# Exploring an antibody interface on acylphosphatase

The binder, an antibody Fv, covered a patch of β-sheet on acylphosphatase, together with a short loop joining two of its strands. Structures and binding outcomes alike were computed, not measured.

Target sequence: MAAARRIGGGIAKELISVDFEVFGRVQGVFFRKYTKKKATELNLVGWVKNTDMNTVVGQVQGEKSNISTMKQWLKHTGSKRSHIDRCEFKNENKITSLTFASFDIVK

Starting antibody: VH: EVQLVESGGGLVQPGRSLRLSCAASGFTLSDYGMHWVRQVPGKGLEWVSGISELFGTTGYVKSVKGRFTISRDNAKNSLYLQMNSLRAEDTALYYCVKSDWEVGSNPNFVSWGQGTLVTVSS VL: DIQMTQSPSTLSASVGDRVTITCRASQSIGNSLAWYQQKPGKAPKFLIYKASNLARGTPSRFSGSGDGTEFSLTISSLQPDDFATYYCLENEYVPKTFGQGTKVEIK

This is the structural model for those sequences.
Amino acid sequence: MAAARRIGGGIAKELISVDFEVFGRVQGVFFRKYTKKKATELNLVGWVKNTDMNTVVGQVQGEKSNISTMKQWLKHTGSKRSHIDRCEFKNENKITSLTFASFDIVK
Amino acid sequence: EVQLVESGGGLVQPGRSLRLSCAASGFTLSDYGMHWVRQVPGKGLEWVSGISELFGTTGYVKSVKGRFTISRDNAKNSLYLQMNSLRAEDTALYYCVKSDWEVGSNPNFVSWGQGTLVTVSS
Amino acid sequence: DIQMTQSPSTLSASVGDRVTITCRASQSIGNSLAWYQQKPGKAPKFLIYKASNLARGTPSRFSGSGDGTEFSLTISSLQPDDFATYYCLENEYVPKTFGQGTKVEIK
């Protein structure tokens, strides 16, 4: 997928990139699958993966308001069977173009 | 040809510090979870500490939390364990361990070094 | 933290015997259990993952079973190479927890 090409009426939409790490009972409960589904619904790109410290990490990029919605989902909702203790965000930056074509689960 | 070579063990007095190193080759260290596992000679295995791939999230067994610090230097492809306020019960052979992913599974402790011995004694 | 209880602590057996080692978790770990074999003076060797899957190079006489809190490792016909200490490991939680080990000795 090409970068969003700054679609919008007369005002360029602000693109955000942010890394996340979700703590809790978040592996083995379809968390990555639902993260991909939610990110795709919000027109966000990036990746998500399980870690060796029993967390879920990833990066999500896209329009600022949709990033805000995604952050709330990662903090408070997650997949049906998950239990989120907390979610940490880092490397939150404005970006000029998307660097991924889609949102994918990585190994 | 994954290789893990530990060093830095030795005889130290209680209350002193020691830094263990693990030089890794055959893989990019930051792409995998890395761990320290110890074993008192003639006794069982104990997970001590781990550091996650990518973001470097750390964890520790309760008995070492606050005294030990796991870290890595990606440029040197090396893992470290800084051990402060050492106690007699920390005496053990310390293994450097690499996790790996099997198809459709959680990561497992697949590659182990040969260990470096730490003896804490007056 | 999870407690892992392995039994027996020591097992005396003869070549050709069928031996079974058990491992019990203090709470459910699903199938997130691995088995390791260790010979004196050597690092542990990865044997079984996900409770029942043989790691590469593990002889077919080894099998694992279990789910939830109760797990077993079985050697169908003990060979001279199998006299060793065996450890279970749960990897569902942090801290990761080993069982205390089962030493399989020649009778």
């Amino acid at each position: 997928m090409a970068a969003a090409r700054r679609i919008g009426g007369g005002i360029a939409k602000e693109l955000i990139s942010v890394d996340f790490e979700v703590f809790g009972r978040v592996q083995g409960v379809f968390f990555r699958k639902y993260t991909k589904k939610k990110a795709t619904e919000l027109n966000l790109v990036g990746w998500v993966k399980n870690t060796d410290m029993n967390t879920v990490v990833g990066q999500v990029q896209g329009e600022k308001s949709n990033i805000s919605t995604m952050k709330q989902w990662l903090k408070h909702t997650g997949s049906k069977r998950s239990h989120i203790d907390r979610c940490e965000f880092k490397n939150e930056n404005k970006i000029t173009s998307l660097t991924f074509a889609s949102f994918d689960i990585v190994k | 040809e994954v290789q893990l070579v530990e060093s830095g063990g030795g005889l130290v007095q209680p209350g002193r510090s020691l830094r263990l190193s693990c030089a890794a080759s055959g893989f990019t260290l930051s792409d995998y979870g890395m761990h320290w596992v110890r074993q008192v000679p003639g006794k069982g295995l104990e997970w001590v500490s781990g550091i996650s791939e990518l973001f470097g999230t750390t964890g520790y067994v309760k008995s070492v939390k606050g005294r030990f610090t796991i870290s890595r230097d990606n440029a040197k492809n090396s893992l470290y364990l800084q051990m402060n306020s050492l106690r007699a019960e920390d005496t053990a052979l310390y293994y450097c361990v690499k996790s790996d992913w099997e198809v459709g599974s959680n990561p497992n402790f697949v590659s182990w070094g040969q260990g470096t011995l730490v003896t804490v004694s007056s | 933290d999870i407690q892992m209880t392995q039994s027996p602590s020591t097992l005396s057996a003869s070549v050709g015997d069928r031996v079974t080692i058990t491992c019990r978790a203090s709470q459910s770990i699903g199938n997130s259990l691995a088995w390791y074999q260790q010979k004196p003076g050597k690092a542990p060797k990865f044997l079984i993952y996900k409770a029942s899957n043989l790691a590469r190079g593990t002889p077919s006489r080894f099998s694992g079973s279990g789910d939830g809190t109760e797990f077993s490792l079985t050697i169908s016909s003990l060979q001279p190479d199998d006299f060793a200490t065996y450890y279970c490991l749960e990897n569902e939680y942090v801290p990761k927890t080993f069982g205390q080990g089962t030493k399989v000795e020649i009778k």

Residues are numbered sequentially along each chain, not by an antibody convention. Each replacement was made in the working design, the best so far, and compared with it.

## Design 1: Heavy-chain T57I

Heavy-chain Thr57, in CDR-H2, hydrogen-bonded to target Glu21 and rested against both Glu21 and Phe23. Put simply, T57I was predicted to make the binder stick far less tightly, and it was dropped. No reliable binding pose emerged, but isoleucine lacks threonine's hydroxyl and probably left the carboxylate without its partner.

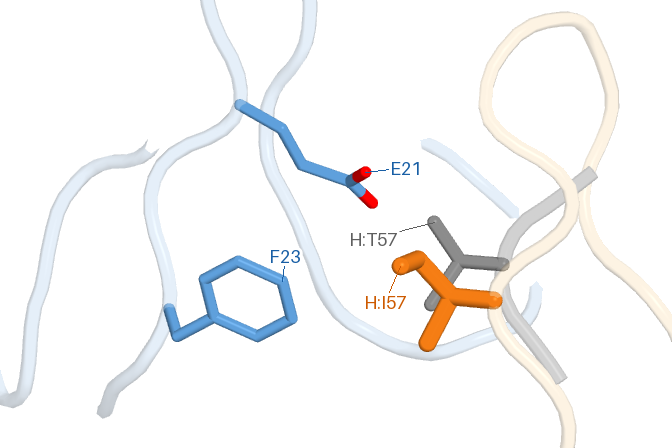
Heavy-chain T57I beside target Glu21 and Phe23, with the old side chain gray, the new one orange and target residues blue. Each close-up shows one of several predicted models, with close polar atoms joined by dashes; the text follows the consensus of the predictions, so the two can differ.

## Design 2: Heavy-chain F55M

Heavy-chain Phe55, also in CDR-H2, lay across target Asp19, Glu21, Val57 and Lys90. With F55M, predicted affinity fell, so phenylalanine stayed. The complex could not be modelled with confidence, though a flat, rigid ring may cover this stretch of sheet better than a flexible chain.

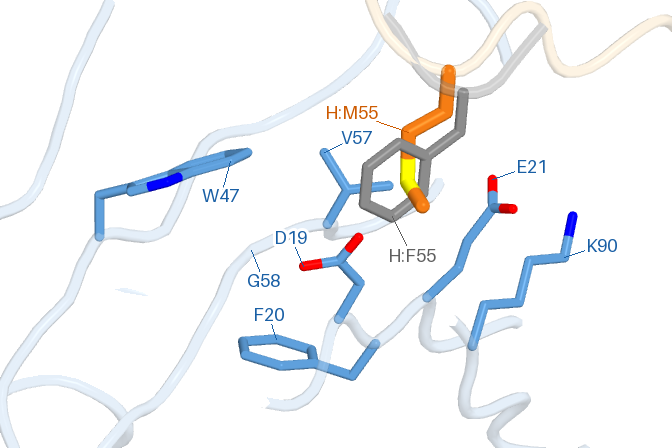
Heavy-chain F55M among target residues including Asp19, Glu21, Trp47, Val57 and Lys90.

## Design 3: Heavy-chain I51F

Heavy-chain Ile51, in CDR-H2, only grazed target Met53. Once I51F was made, the binder was expected to bind worse, and isoleucine was retained. The pose was uncertain, but the larger ring may have disturbed the packing that supports CDR-H2.

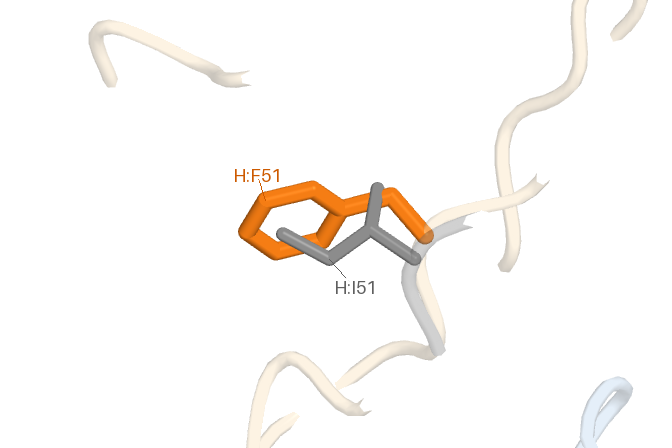
Heavy-chain I51F, with no target residue near enough to draw.

## Design 4: Light-chain G30R

Light-chain Gly30, in CDR-L1, had no consistent contact with the target. G30R was predicted to tighten binding and entered the working design. The arginine hydrogen-bonded to the backbone of target Gly28 and Gln27, probably anchoring the antibody on a second loop that glycine could not reach. Meanwhile, heavy-chain Phe55 exchanged its contact with target Glu21 for one with target Trp47.

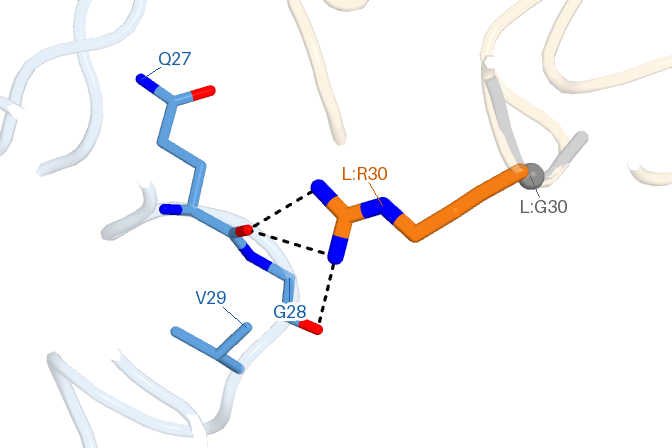
Light-chain G30R beside target Gln27, Gly28 and Val29.

## Design 5: Light-chain K96R

Light-chain Lys96, in CDR-L3, hydrogen-bonded to target Asn54 and the backbone of target Asp52. With K96R, computed affinity rose, and the replacement was carried forward. Arginine kept the same partners, so the contacts alone did not explain the gain. Its planar guanidinium group may have bridged them with better geometry.

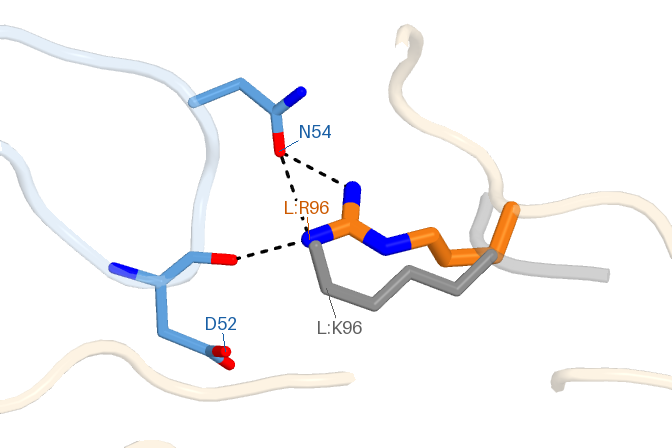
Light-chain K96R beside target Asp52 and Asn54.

## Design 6: Light-chain R96P

Light-chain Arg96 now supplied those bonds to target Asp52 and Asn54. With R96P, the antibody was predicted to bind far worse, so arginine remained. No dependable pose was found. Proline cannot donate either hydrogen bond, and its ring might also have distorted CDR-L3.

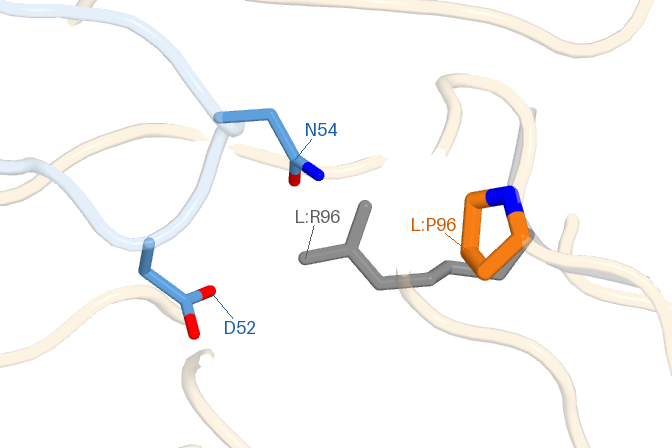
Light-chain R96P laid onto the earlier design's pose, beside target Asp52 and Asn54.

## Design 7: Light-chain E92N

Light-chain Glu92, in CDR-L3, hydrogen-bonded through its backbone to target Asn54. E92N left the modelled binder sticking about as before and was not adopted. Asparagine preserved that bond, suggesting that the side chain mattered little. Light-chain Arg96 gained a salt bridge to target Asp52, while light-chain Asn91 lost its backbone bond to target Asn54.

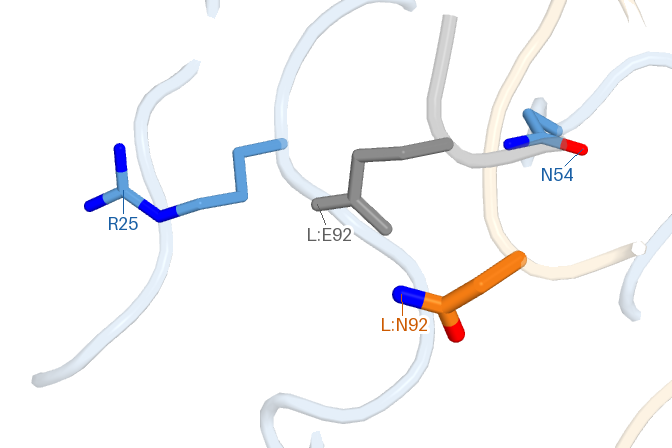
Light-chain E92N beside target Arg25 and Asn54.

## Design 8: Heavy-chain N106P

Heavy-chain Asn106, in CDR-H3, made no lasting target contact. When the binder carried N106P, its predicted affinity rose, and proline joined the working design. It made no lasting contact either, so any benefit was presumably indirect. By restricting the backbone, it may have steadied neighbouring heavy-chain Pro107 against target Asp52.

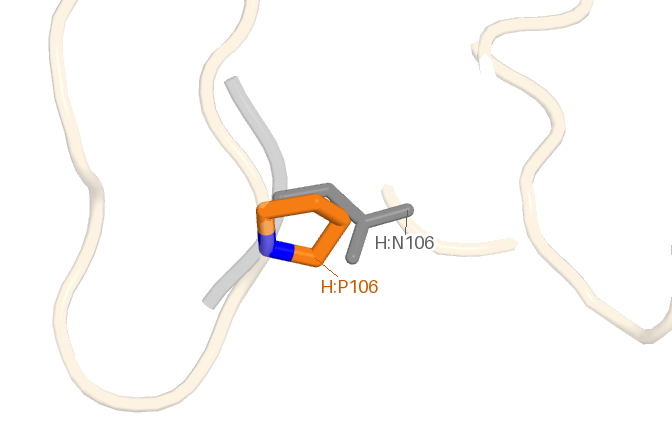
Heavy-chain N106P, with no target residue close enough to show.

## Design 9: Heavy-chain G33A

Heavy-chain Gly33, in CDR-H1, just brushed target Asp52. Once G33A was made, the binder was expected to bind far worse, and glycine was kept. The added methyl pressed against Asp52, and light-chain Arg96 gained a salt bridge to the same residue. Despite these extra contacts, alanine probably crowded an aspartate already surrounded by polar partners.

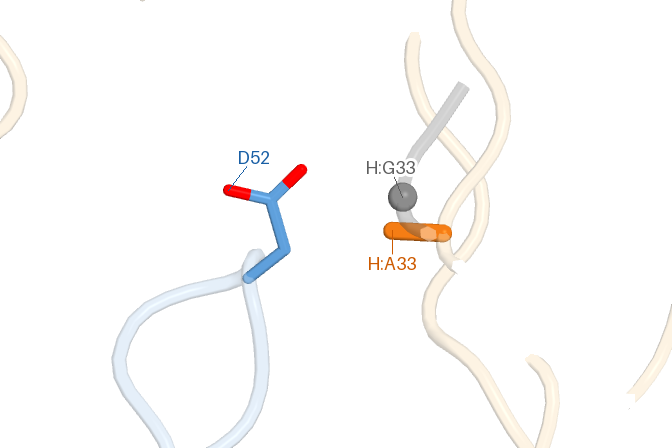
Heavy-chain G33A beside target Asp52.

## Design 10: Light-chain Y93N

Light-chain Tyr93, in CDR-L3, made only glancing contact with target Asn54. Y93N was predicted to leave the grip much the same and was not taken forward. Asparagine's contact was equally marginal, so the ring apparently contributed little.

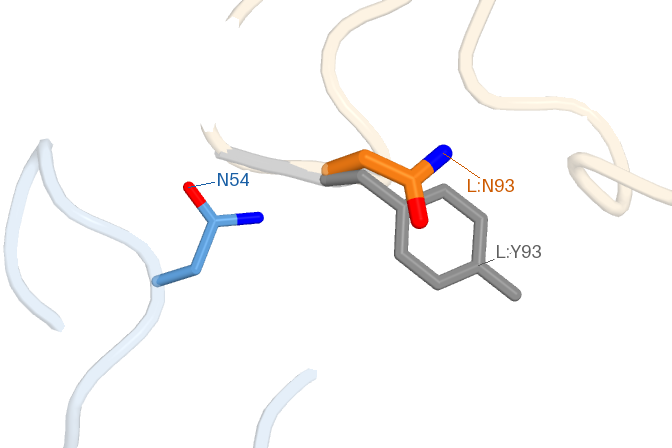
Light-chain Y93N beside target Asn54.

## Design 11: Heavy-chain S105G

Heavy-chain Ser105, in CDR-H3, had no regular partner on the target. With S105G, computed affinity held roughly steady, and serine stayed. Glycine found no partner either, consistent with a position that did little for recognition.

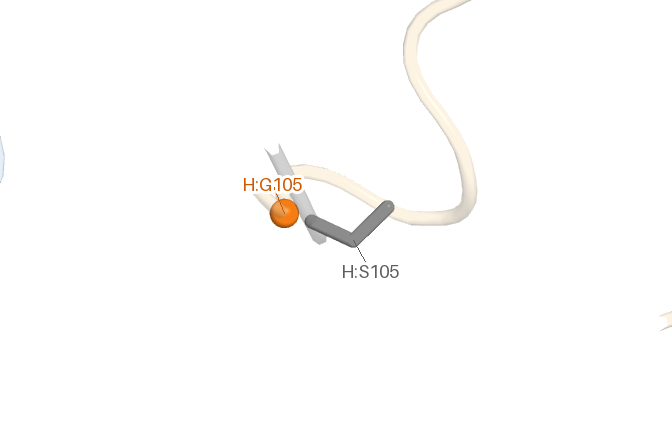
Heavy-chain S105G, with no target residue within drawing distance.

## Design 12: Light-chain E92K

Light-chain Glu92 still offered its backbone to target Asn54. With the charge reversed by E92K, the binder was predicted to bind about equally well, and glutamate remained. The backbone bond survived again, which probably explains the tolerance. Light-chain Arg96 gained a salt bridge to target Asp52, but light-chain Arg30 lost its bond to target Gln27. Heavy-chain Leu54 and Thr57 also lost packing against target Lys49 and Glu21, respectively.

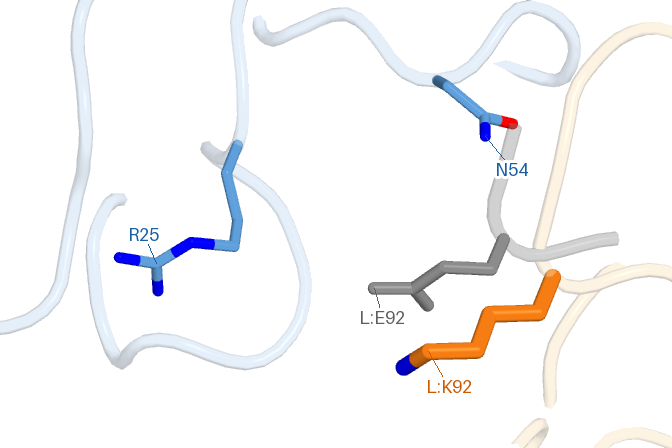
Light-chain E92K beside target Arg25 and Asn54.

## Design 13: Heavy-chain S99L

Heavy-chain Ser99, in CDR-H3, hydrogen-bonded to target Asp52. Put simply, S99L was predicted to loosen binding, and it was discarded. Leucine only skimmed the aspartate, and trading a hydroxyl for hydrocarbon beside that charge was the likely cost.

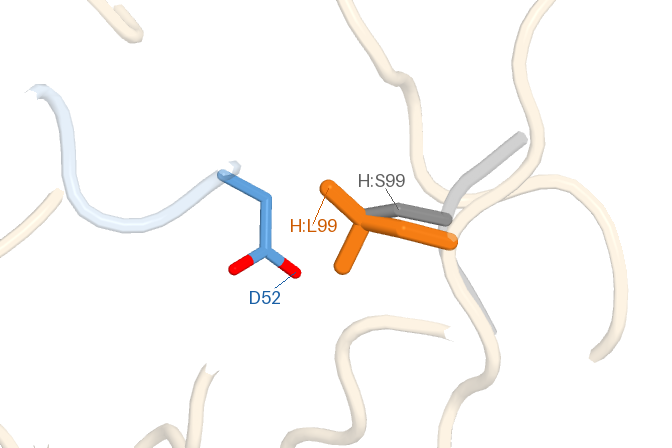
Heavy-chain S99L beside target Asp52.

## Design 14: Heavy-chain G50M

Heavy-chain Gly50, in CDR-H2, scarcely reached target Met53. With G50M, predicted affinity was about unchanged, so glycine stayed.

The new methionine nestled against target Asp52 and Met53, and heavy-chain Thr57 took over from heavy-chain Trp47 in contacting Met53. Light-chain Glu92 swapped its bond to target Asn54 for a salt bridge to target Arg25. However, heavy-chain Glu53 came near the like-charged target Asp52, and light-chain Arg30 lost its bond to target Gly28. Gains and losses may have cancelled.

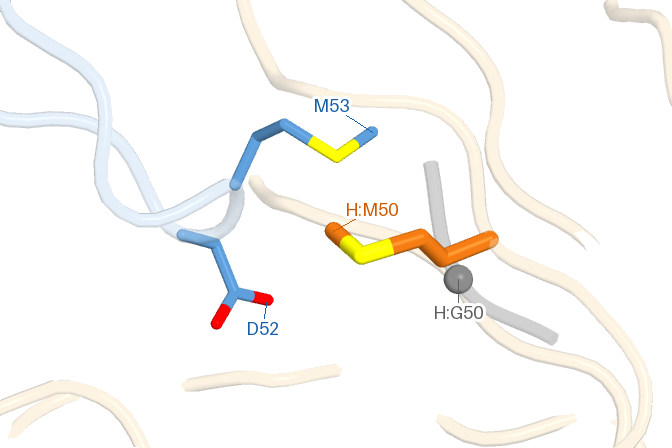
Heavy-chain G50M beside target Asp52 and Met53.

## Design 15: Heavy-chain I51Y

Heavy-chain Ile51 still sat at the fringe of target Met53. Once I51Y was made, the antibody was expected to bind worse, and the replacement was dropped. Tyrosine touched Met53 just as lightly, so the contacts offered no explanation. As with phenylalanine, an aromatic ring may have fitted poorly within the antibody itself.

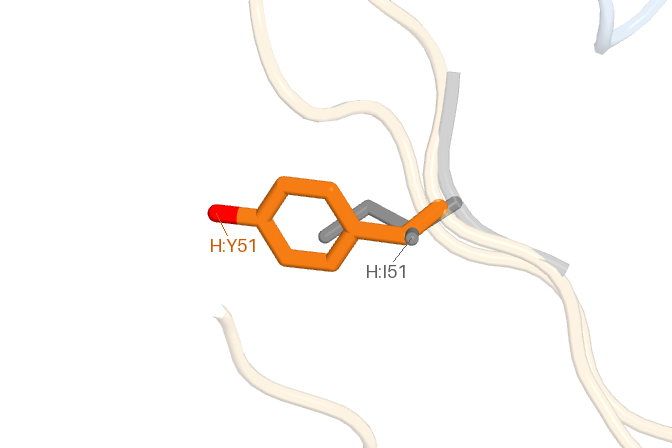
Heavy-chain I51Y, with no target residue near enough to appear.

## The resulting antibody

The best design combined light-chain G30R/K96R with heavy-chain N106P. It was predicted to bind far better than the starting antibody, although confidence in its modelled interface was only moderate.

Final sequence: VH: EVQLVESGGGLVQPGRSLRLSCAASGFTLSDYGMHWVRQVPGKGLEWVSGISELFGTTGYVKSVKGRFTISRDNAKNSLYLQMNSLRAEDTALYYCVKSDWEVGSPPNFVSWGQGTLVTVSS VL: DIQMTQSPSTLSASVGDRVTITCRASQSIRNSLAWYQQKPGKAPKFLIYKASNLARGTPSRFSGSGDGTEFSLTISSLQPDDFATYYCLENEYVPRTFGQGTKVEIK

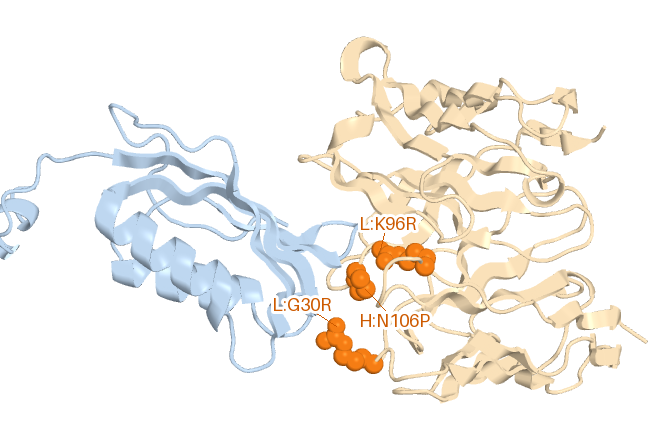
The whole final complex, with the target pale blue, the binder pale orange and side chains that differ from the start as orange spheres.

## What this target wants from a binder

The predictions favored a close, largely polar fit around the target's Asp52, Met53 and Asn54. Asp52 took hydrogen bonds from heavy-chain His35 and Ser99, with heavy-chain Gly33 apparently leaving it room. Arginine was preferred at light-chain position 96, spanning target Asp52 and Asn54, while heavy-chain Trp47 and light-chain Val94 gave target Met53 hydrophobic neighbours.

Along the sheet, they favored a hydroxyl at heavy-chain position 57 and an aromatic ring at 55. Heavy-chain Glu53 also paired with target Lys49, though it was never varied. At the margins, the predictions rewarded a long hydrogen-bond donor at light-chain position 30 and a proline at heavy-chain position 106.

The replacements tried at light-chain positions 92 and 93 and heavy-chain positions 50 and 105 made little predicted difference. The predictions argued against aromatics at heavy-chain position 51, added bulk at heavy-chain position 33, and nonpolar substitutes for the side chains that hydrogen-bonded to target Glu21, Asp52 or Asn54.